# Mutating a nanobody against a Chloroflexota nucleic acid-binding protein

The target is a nucleic acid-binding protein from Chloroflexota.

Target sequence: MNLRYGSLRSCISCGLKVHKDQLLRLVSNAPGEVKLDRTGKHPGRGAYLCNKGECWESGLKKNRLERTLRVNISTVNKNMILQEIAASV

Starting nanobody, numbered sequentially along the chain: EVQLVESGGGLVQAGGSLRLSCAASGSGYSLQYSRWYRQAPGKQRELVASITSNDIINYVDSVKGRFTISRDNAENTLYLQMNSLKPEDTAVYYCWDLNPDLGFRSYWGQGTQVTVSS

Predicted complex (target, then binder):
């Protein structure tokens, strides 16, 4: 069974539309806490990024992540996000 | 004014070794989230190895066991030790770094050529 039905997502930085398993998913876990969703099973709205440095720069430098998730994201939280995504290959 | 400068490339026989360096310059700049990429003629640039600010290291499968990434924070320099080189490793090698303390800006080096002859 192909588990890819209905599962295309777009990178918030570059717009690439691929199966969600090929993108990093970020979620708002609690007020003031956005984090990497490693399982893809966290409830709620997700923001999707390519595992590419230029997409990280654009996504974290600008307010694209905030707009997509409809939350404010502190610099401390952005640093934690960067640490999590940079450790993923 | 931030610059990343690679060095250590060259011509080497298959089975040989090279050590690449990437020196970072610029007042107050320090390497944080660093990567080595390579680009062979006619091919897309590909990731080779990465190291995070807290030293979490990853390699692509094709170089595991042969290449070692490291960073010397005192010298603000990124390294790639390349052993057991193969002709397929022939490429221009680029360093890349993203620094969250500078607004999450990233920087590329200009590249250094590695040529592995059979």
């Amino acid at each position: 069974m192909n588990l890819r039905y209905g599962s295309l997502r777009s990178c918030i930085s570059c717009g690439l539309k691929v199966h969600k398993d090929q993108l990093l998913r970020l979620v708002s876990n609690a007020p003031g806490e956005v984090k990497l969703d490693r399982t893809g099973k966290h409830p709620g709205r997700g923001a999707y990024l390519c595992n590419k440095g230029e997409c990280w720069e654009s996504g974290l430098k600008k307010n694209r992540l905030e707009r997509t998730l409809r939350v404010n994201i502190s610099t401390v939280n952005k640093n934690m996000i960067l640490q999590e995504i940079a450790a993923s290959v | 004014e931030v610059q990343l400068v690679e060095s250590g490339g060259g011509l080497v026989q298959a089975g040989g070794s090279l050590r690449l360096s990437c020196a970072a310059s610029g007042s107050g700049y320090s390497l944080q989230y660093s990567r080595w990429y390579r680009q062979a003629p006619g091919k897309q640039r590909e990731l080779v190895a990465s190291i995070t600010s807290n030293d979490i290291i990853n390699y692509v499968d094709s170089v595991k066991g042969r290449f070692t990434i490291s960073r010397d924070n005192a010298e603000n320099t990124l390294y790639l030790q390349m052993n057991s080189l193969k002709p397929e490793d022939t490429a221009v090698y680029y360093c890349w770094d993203l620094n969250p303390d500078l607004g999450f800006r990233s920087y590329w080096g200009q590249g250094t050529q590695v040529t592995v002859s059979s």

Every structure and binding outcome described here is computed rather than measured.

## Step 1: Y33F

Y33F, in the binder's CDR1, leaves predicted affinity about the same. Tyr33 lies against target Leu82, Gln83 and Ala86 and hydrogen-bonds to Gln83. Phenylalanine keeps the packing and gives up the bond, which suggests that the ring matters more than its hydroxyl. Binder Arg105 also ends up clear of the like-charged target Lys61. The starting design remains the running best.

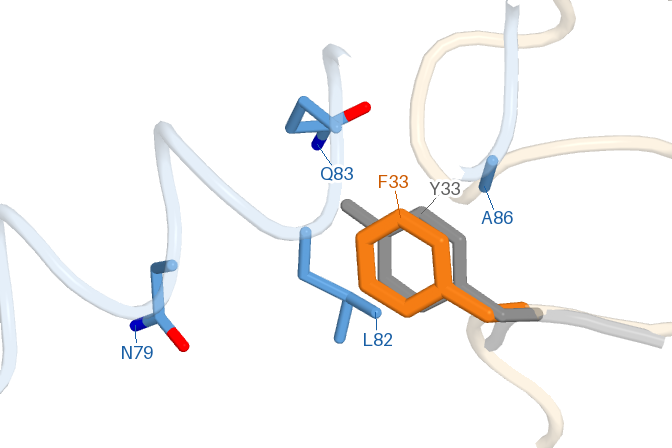
Y33F beside target Asn79, Leu82, Gln83 and Ala86, with the old side chain in gray, the new one in orange and target residues in blue. In every panel, a dashed line is a polar contact in that particular model; the discussion ignores those that don't recur across predictions.

## Step 2: R35I + S53Q

Predicted affinity falls with R35I + S53Q, in CDR1 and CDR2. Isoleucine still rests on target Trp56 but cannot replace the arginine's hydrogen bond to Asn51. Binder Ser53 bonds to target Gln83, whereas the longer glutamine only grazes Gln83 and Asn79, and binder Thr52 slips off target Ala87. Either lost bond could be responsible, and neither mutation is kept.

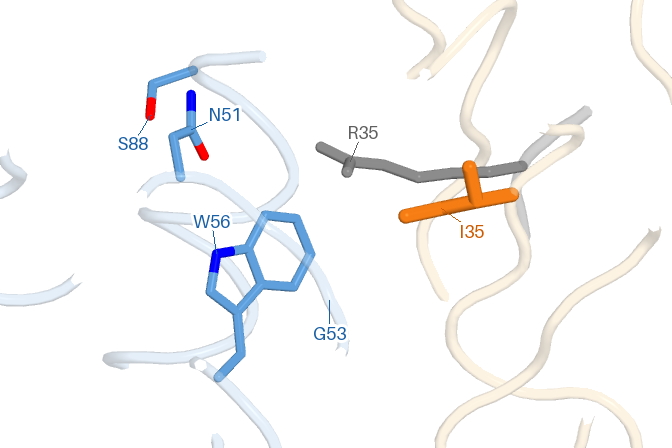
R35I with target Asn51, Gly53, Trp56 and Ser88.

## Step 3: F104Y

With F104Y in CDR3, predicted affinity rises. Phe104 sits against target Leu60, Lys78 and Leu82. Tyrosine keeps both leucines, exchanges Lys78 for Glu57 and Lys61, and hydrogen-bonds to target Asn79. A ring with a polar tip plausibly suits this hydrophobic patch with its polar rim.

The benefit may also come from farther away. Binder Arg35 gains hydrogen bonds to the target backbone at Ala86 and Ser88, and framework Trp108 bonds to target Glu54, although binder Ile56, Leu98 and Ser106 give up some contact. This variant becomes the running best.

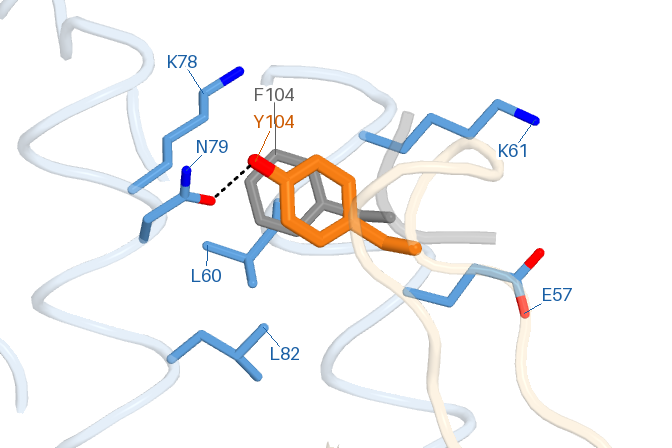
F104Y among target Glu57, Leu60, Lys61, Lys78, Asn79 and Leu82.

## Step 4: Y33R + R105K

Y33R + R105K, in CDR1 and CDR3, makes predicted affinity fall sharply. In the running best, Tyr33 covers target Leu82, Gln83 and Ala86, while binder Arg105 leans on target Glu57. The variant cannot be placed reliably, so its contacts are unknown. A charge pushed against the target's leucine and alanine is a reasonable suspect, but this pair alone cannot separate the mutations. Both are dropped.

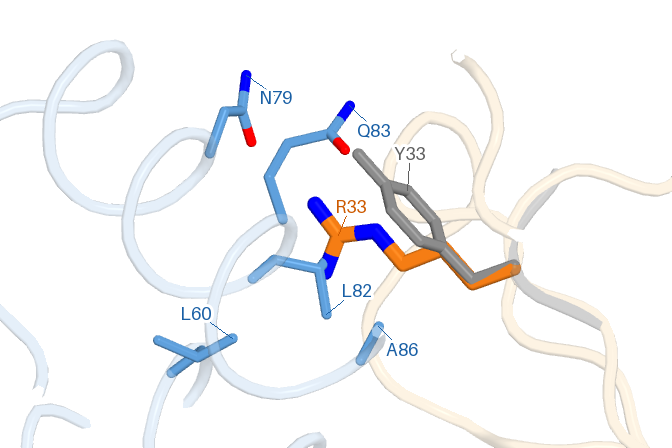
Y33R, superimposed on the earlier design's pose, near target Leu82, Gln83 and Ala86.

## Step 5: Y33N

Predicted affinity falls steeply for Y33N alone, and Tyr33 stays. No dependable binding arrangement emerges. Asparagine can form hydrogen bonds, but it lacks the broad face that tyrosine lays over target Leu82, Gln83 and Ala86. Since phenylalanine is tolerated in step 1, loss of the ring is the likely cause.

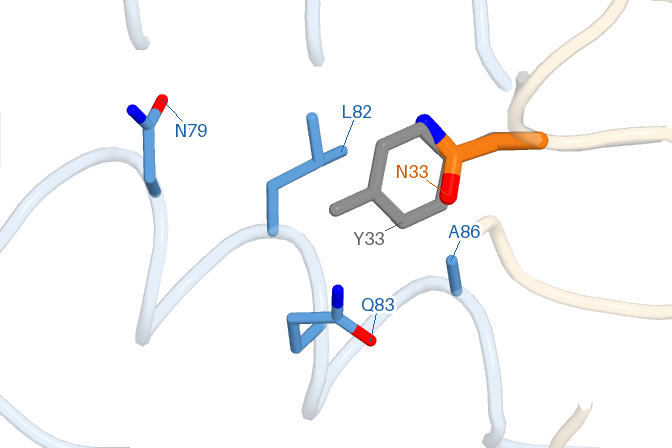
Y33N, overlaid on the earlier design's pose, with target Asn79, Leu82, Gln83 and Ala86.

## Step 6: R105K

On its own, R105K hardly moves predicted affinity, and the running best keeps its arginine. Lysine preserves both the positive charge and the contact with target Glu57, though binder Tyr104 loses its own contact with that glutamate. This points to Y33R as the damaging mutation in step 4.

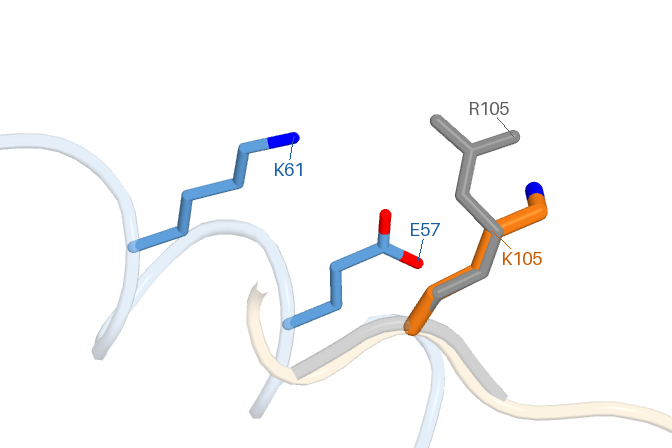
R105K next to target Glu57 and Lys61.

## Step 7: Y59E

When Y59E is made in CDR2, predicted affinity falls. Tyr59 only brushes target Val89, and the glutamate has no lasting contact with the target. So marginal a contact does not explain the result well, and an effect on the nanobody's own surface or local structure is possible. The mutation is left behind.

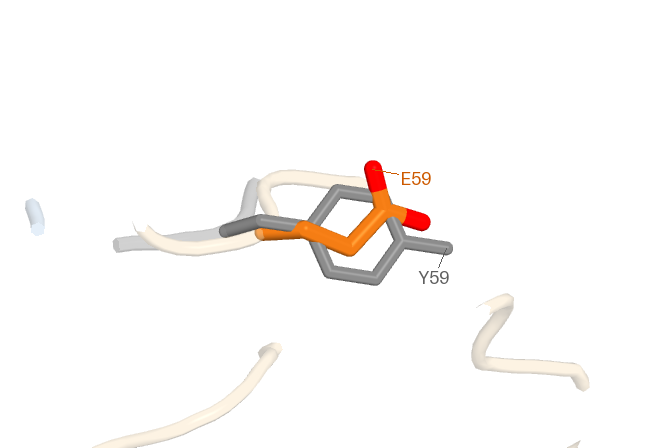
Y59E, with no target residue near enough to be drawn.

## Step 8: S53W

S53W, in CDR2, brings a large fall in predicted affinity and is discarded. The serine's hydrogen bond to target Gln83 gives way to a glancing touch from tryptophan. Binder Tyr33 also loses its bond to Gln83, binder Tyr104 leaves target Glu57, and binder Trp108 releases target Glu54. Hydrogen bonds gained between binder Ser106 and target Glu57 apparently do not compensate. Such scattered changes suggest that the bulky indole disturbs how the nanobody sits.

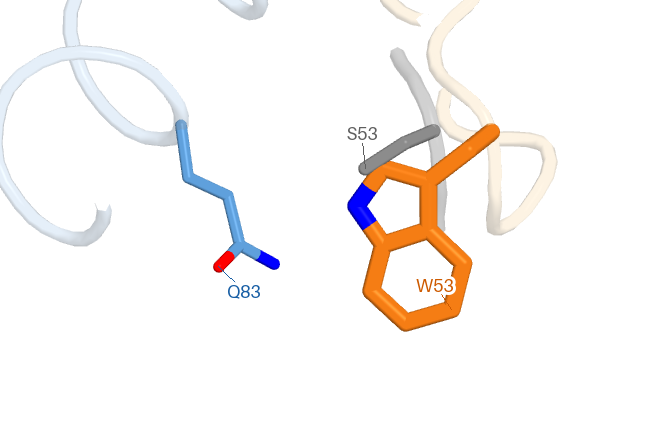
S53W beside target Gln83.

## Step 9: S50L

Predicted affinity rises with S50L in CDR2. Ser50 hydrogen-bonds to the backbone of target Ala86, whereas leucine settles against neighboring Ala87. The gain comes even though binder Tyr33 and Ser53 also lose their bonds to target Gln83. Covering nonpolar surface at the end of this target helix may be worth more than polar contacts that compete with water. The running best now carries F104Y + S50L.

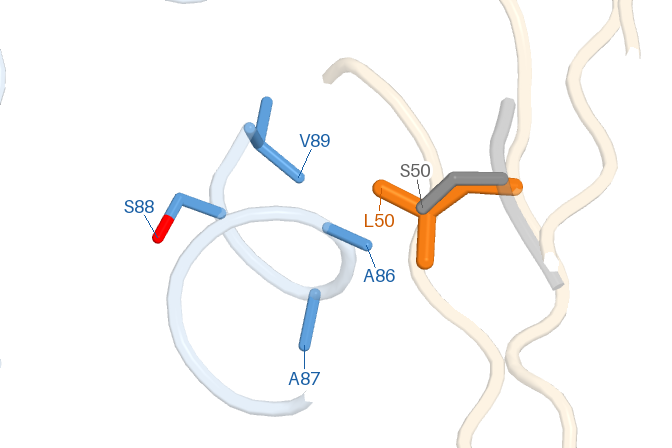
S50L alongside target Ala86, Ala87, Ser88 and Val89.

## Step 10: Y33T + Y104D

Under Y33T + Y104D, predicted affinity falls a long way, and the pair is rejected. The mutations remove both aromatic rings that meet target Leu82, and the modelled complex becomes uncertain. Threonine offers much less packing surface, while aspartate would bring a negative charge close to target Glu57 and Leu60. Either could be costly, and their shares cannot be separated.

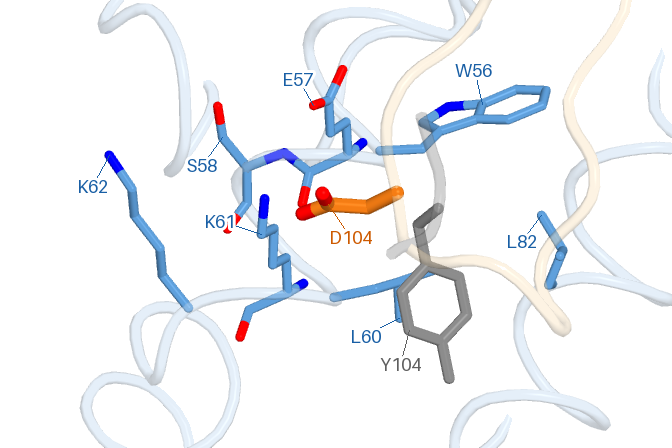
Y104D, placed on the earlier design's pose, among target residues including Glu57, Leu60, Lys61 and Leu82.

## Step 11: N58T

The CDR2 mutation N58T causes predicted affinity to fall heavily. Asn58 hydrogen-bonds to the backbone of target Ala87 and lies against the terminal Val89. With threonine there is no trustworthy placement to inspect, but its shorter, branched side chain probably cannot reach the backbone in the same way. The binder retains Asn58.

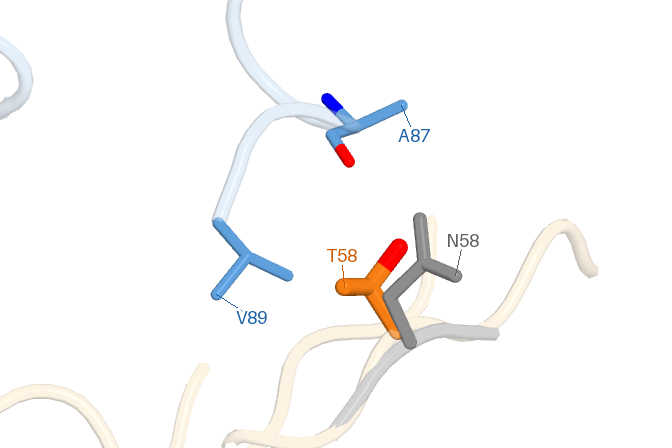
N58T, superimposed on the earlier design's pose, with target Ala87 and Val89.

## Step 12: R105K

R105K, now in the Leu50 background, again leaves predicted affinity essentially level. Here the arginine only skims target Glu57, and lysine makes fuller contact without any evident benefit. The position seems indifferent to which of these positive side chains it carries. The running best is unchanged.

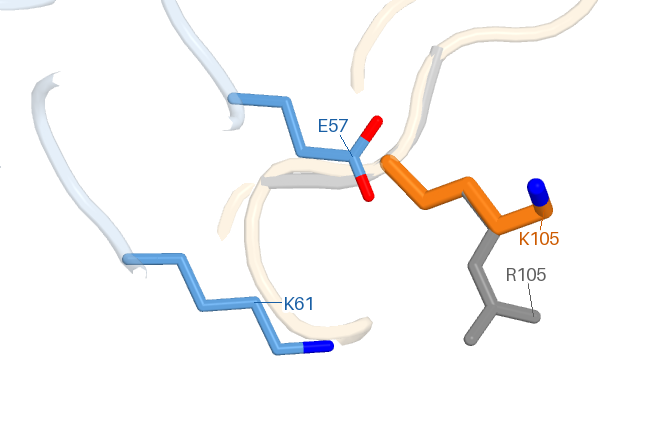
R105K near target Glu57 and Lys61.

## Step 13: L98A

Predicted affinity falls sharply with L98A in CDR3, so the leucine stays. Binder Leu98 meets target Leu82, as do binder Tyr33, Pro100 and Tyr104. The alanine variant has no well-defined docking position. Trimming the side chain to a methyl group probably leaves a hole in this hydrophobic cluster.

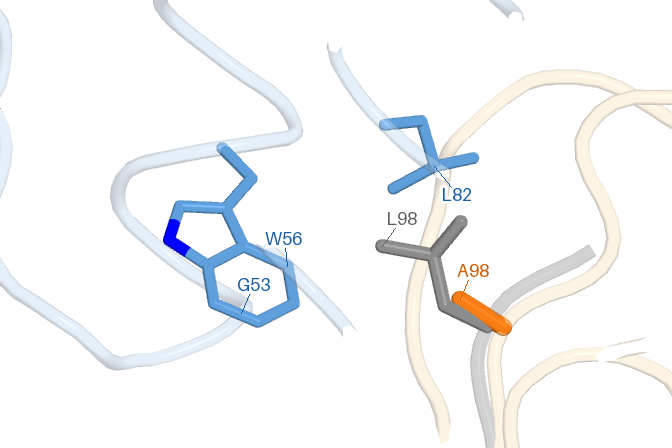
L98A, overlaid on the earlier design's pose, with target Gly53, Trp56 and Leu82.

## Step 14: L50M

A steep fall in predicted affinity follows L50M, which is not kept. Leucine rests on target Ala87, but with methionine the nanobody cannot be positioned with confidence. Both are nonpolar, so hydrophobicity alone seems insufficient. Methionine's extra reach and flexibility may fit poorly in a space that also accepts the small serine.

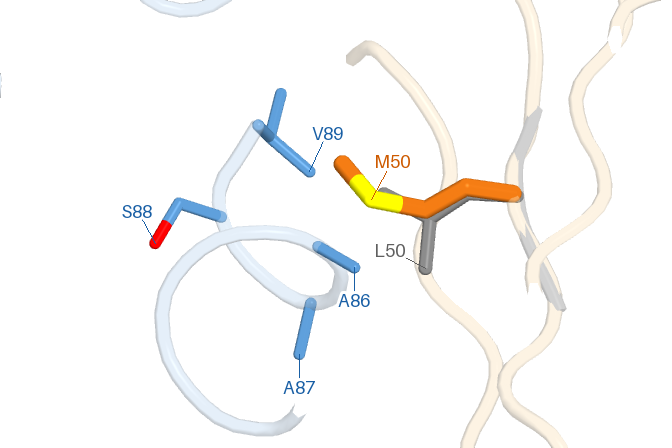
L50M, set on the earlier design's pose, beside target Ala86, Ala87, Ser88 and Val89.

## Step 15: R35Y + G103L

With R35Y + G103L, in CDR1 and CDR3, predicted affinity falls far below that of the running best. Binder Arg35 lies against target Trp56 and hydrogen-bonds to Asn51 and the backbone of Ala86 and Ser88, a network tyrosine could hardly reproduce. Binder Gly103 only grazes target Glu57 and Lys61, but leucine there could restrict the loop. The variant gives no reliable complex, and neither mutation can be singled out. Both are set aside.

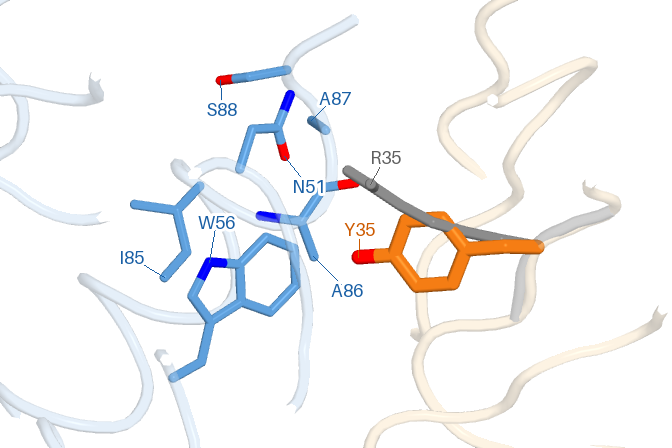
R35Y, superimposed on the earlier design's pose, near target Asn51, Trp56, Ala86 and Ser88.

## Step 16: Y59F + Y104S

Predicted affinity falls greatly for Y59F + Y104S, and neither is carried forward. Phe59 brushes target Val89 just as tyrosine does. Binder Ser104, however, loses the ring's packing and its bond to target Asn79, and merely skims target Gly53, Glu54 and Ser58. The nanobody shifts, breaking the contacts of its Arg35, Leu98 and Trp108 with target Asn51, Leu82 and Glu54, respectively. That pattern suggests Y104S as the cause, though it is not tested alone.

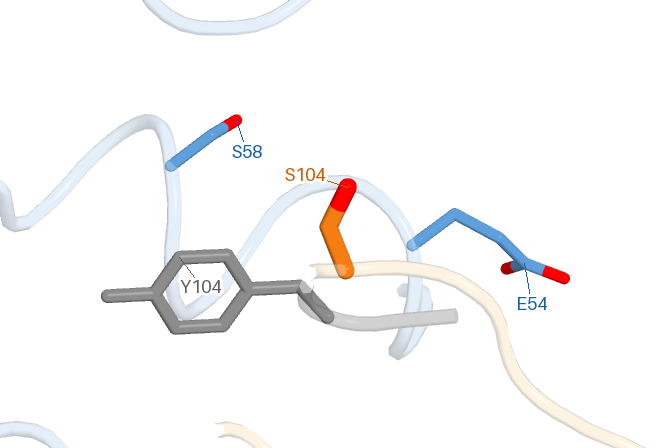
Y104S near target Glu54 and Ser58, with the old binder overlaid on the new pose.

## Step 17: P100Y

P100Y, in CDR3, produces a large fall in predicted affinity. Pro100 sits against target Leu82, and the tyrosine variant's binding mode is uncertain. Proline both packs compactly and constrains the backbone, so a big aromatic replacement could crowd the site, loosen the loop, or both. The running best keeps its proline.

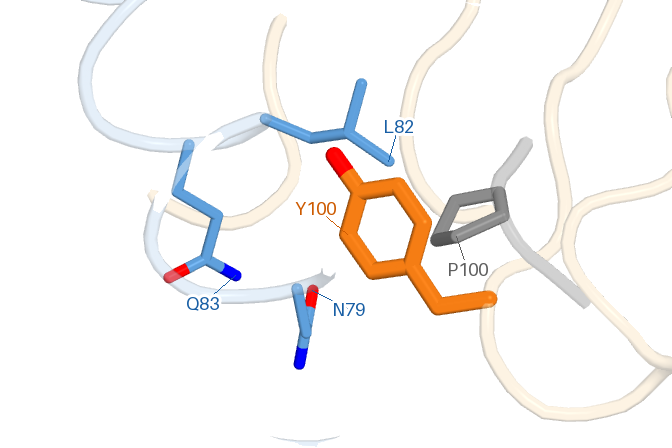
P100Y with target Asn79, Leu82 and Gln83.

## Step 18: Y33F + L50V

With Y33F + L50V, predicted affinity rises, and both mutations are kept. Phe33 retains the packing against target Leu82, Gln83 and Ala86, while binder Val50 meets target Val89 as well as Ala87. Binder Arg35 adds contact with target Ala86 and a hydrogen bond to the Ile85 backbone, and binder Thr52 bonds to target Gln83. Binder Tyr104 loses its bond to target Asn79, so that bond seems dispensable.

The smaller side chains may let the helix end settle closer. Y33F is neutral in step 1, which hints at a role for valine, but the background differs and the credit belongs to the pair.

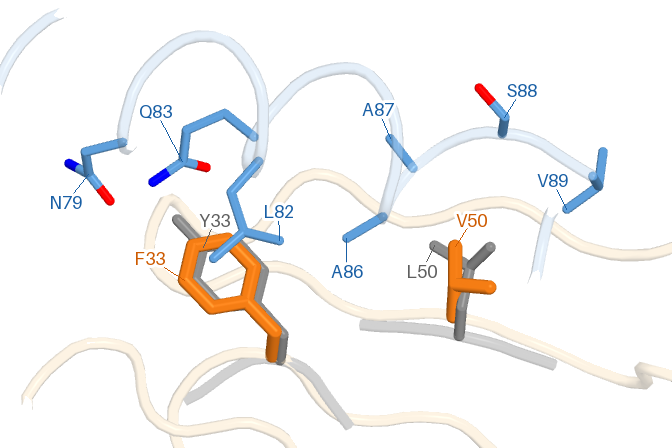
Y33F + L50V with target residues including Leu82, Gln83, Ala86, Ala87 and Val89.

## The final design

The overall best is the step 18 design, which differs from the start by Y33F + S50V + F104Y. Its predicted affinity is far higher than the starting nanobody's, and its interface is modelled with confidence.

Final sequence: EVQLVESGGGLVQAGGSLRLSCAASGSGYSLQFSRWYRQAPGKQRELVAVITSNDIINYVDSVKGRFTISRDNAENTLYLQMNSLKPEDTAVYYCWDLNPDLGYRSYWGQGTQVTVSS

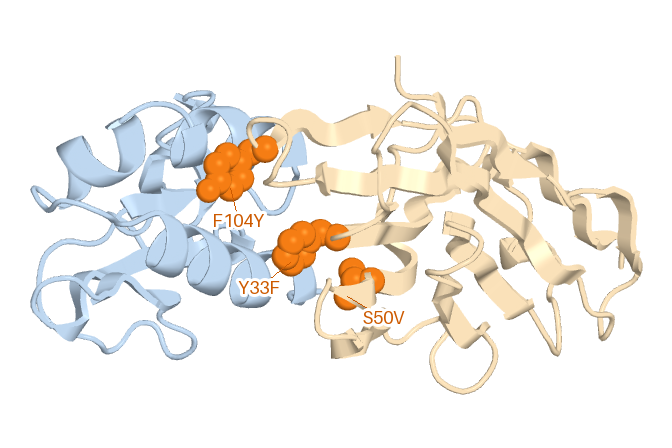
The whole final complex, with the target in pale blue, the binder in pale orange and the side chains that differ from the start as orange spheres.

## What this target wants from a binder

The predictions favor a hydrophobic cluster around target Leu82, built from binder Phe33, Leu98, Pro100 and Tyr104. Position 33 does best with an aromatic ring, with or without a hydroxyl, and at 104 tyrosine is preferred to phenylalanine.

Near the target's C-terminus, they favor a branched nonpolar residue at binder position 50, either leucine or, alongside Phe33, valine. Polar anchors surround it. Binder Arg35 and Asn58 hydrogen-bond to the target backbone, although Arg35 is only ever replaced in paired mutations. In the final model, the small binder residues Thr52 and Ser53 both bond to target Gln83, and framework Leu47 and Trp108 reach target Val89 and Glu54. Binder position 105 accepts arginine or lysine.

The binder changes to avoid, as modelled, are small polar or charged replacements for the rings at 33 and 104, bulk at 53 or 100, methionine at 50, glutamate at 59, and shorter side chains at 58 or 98.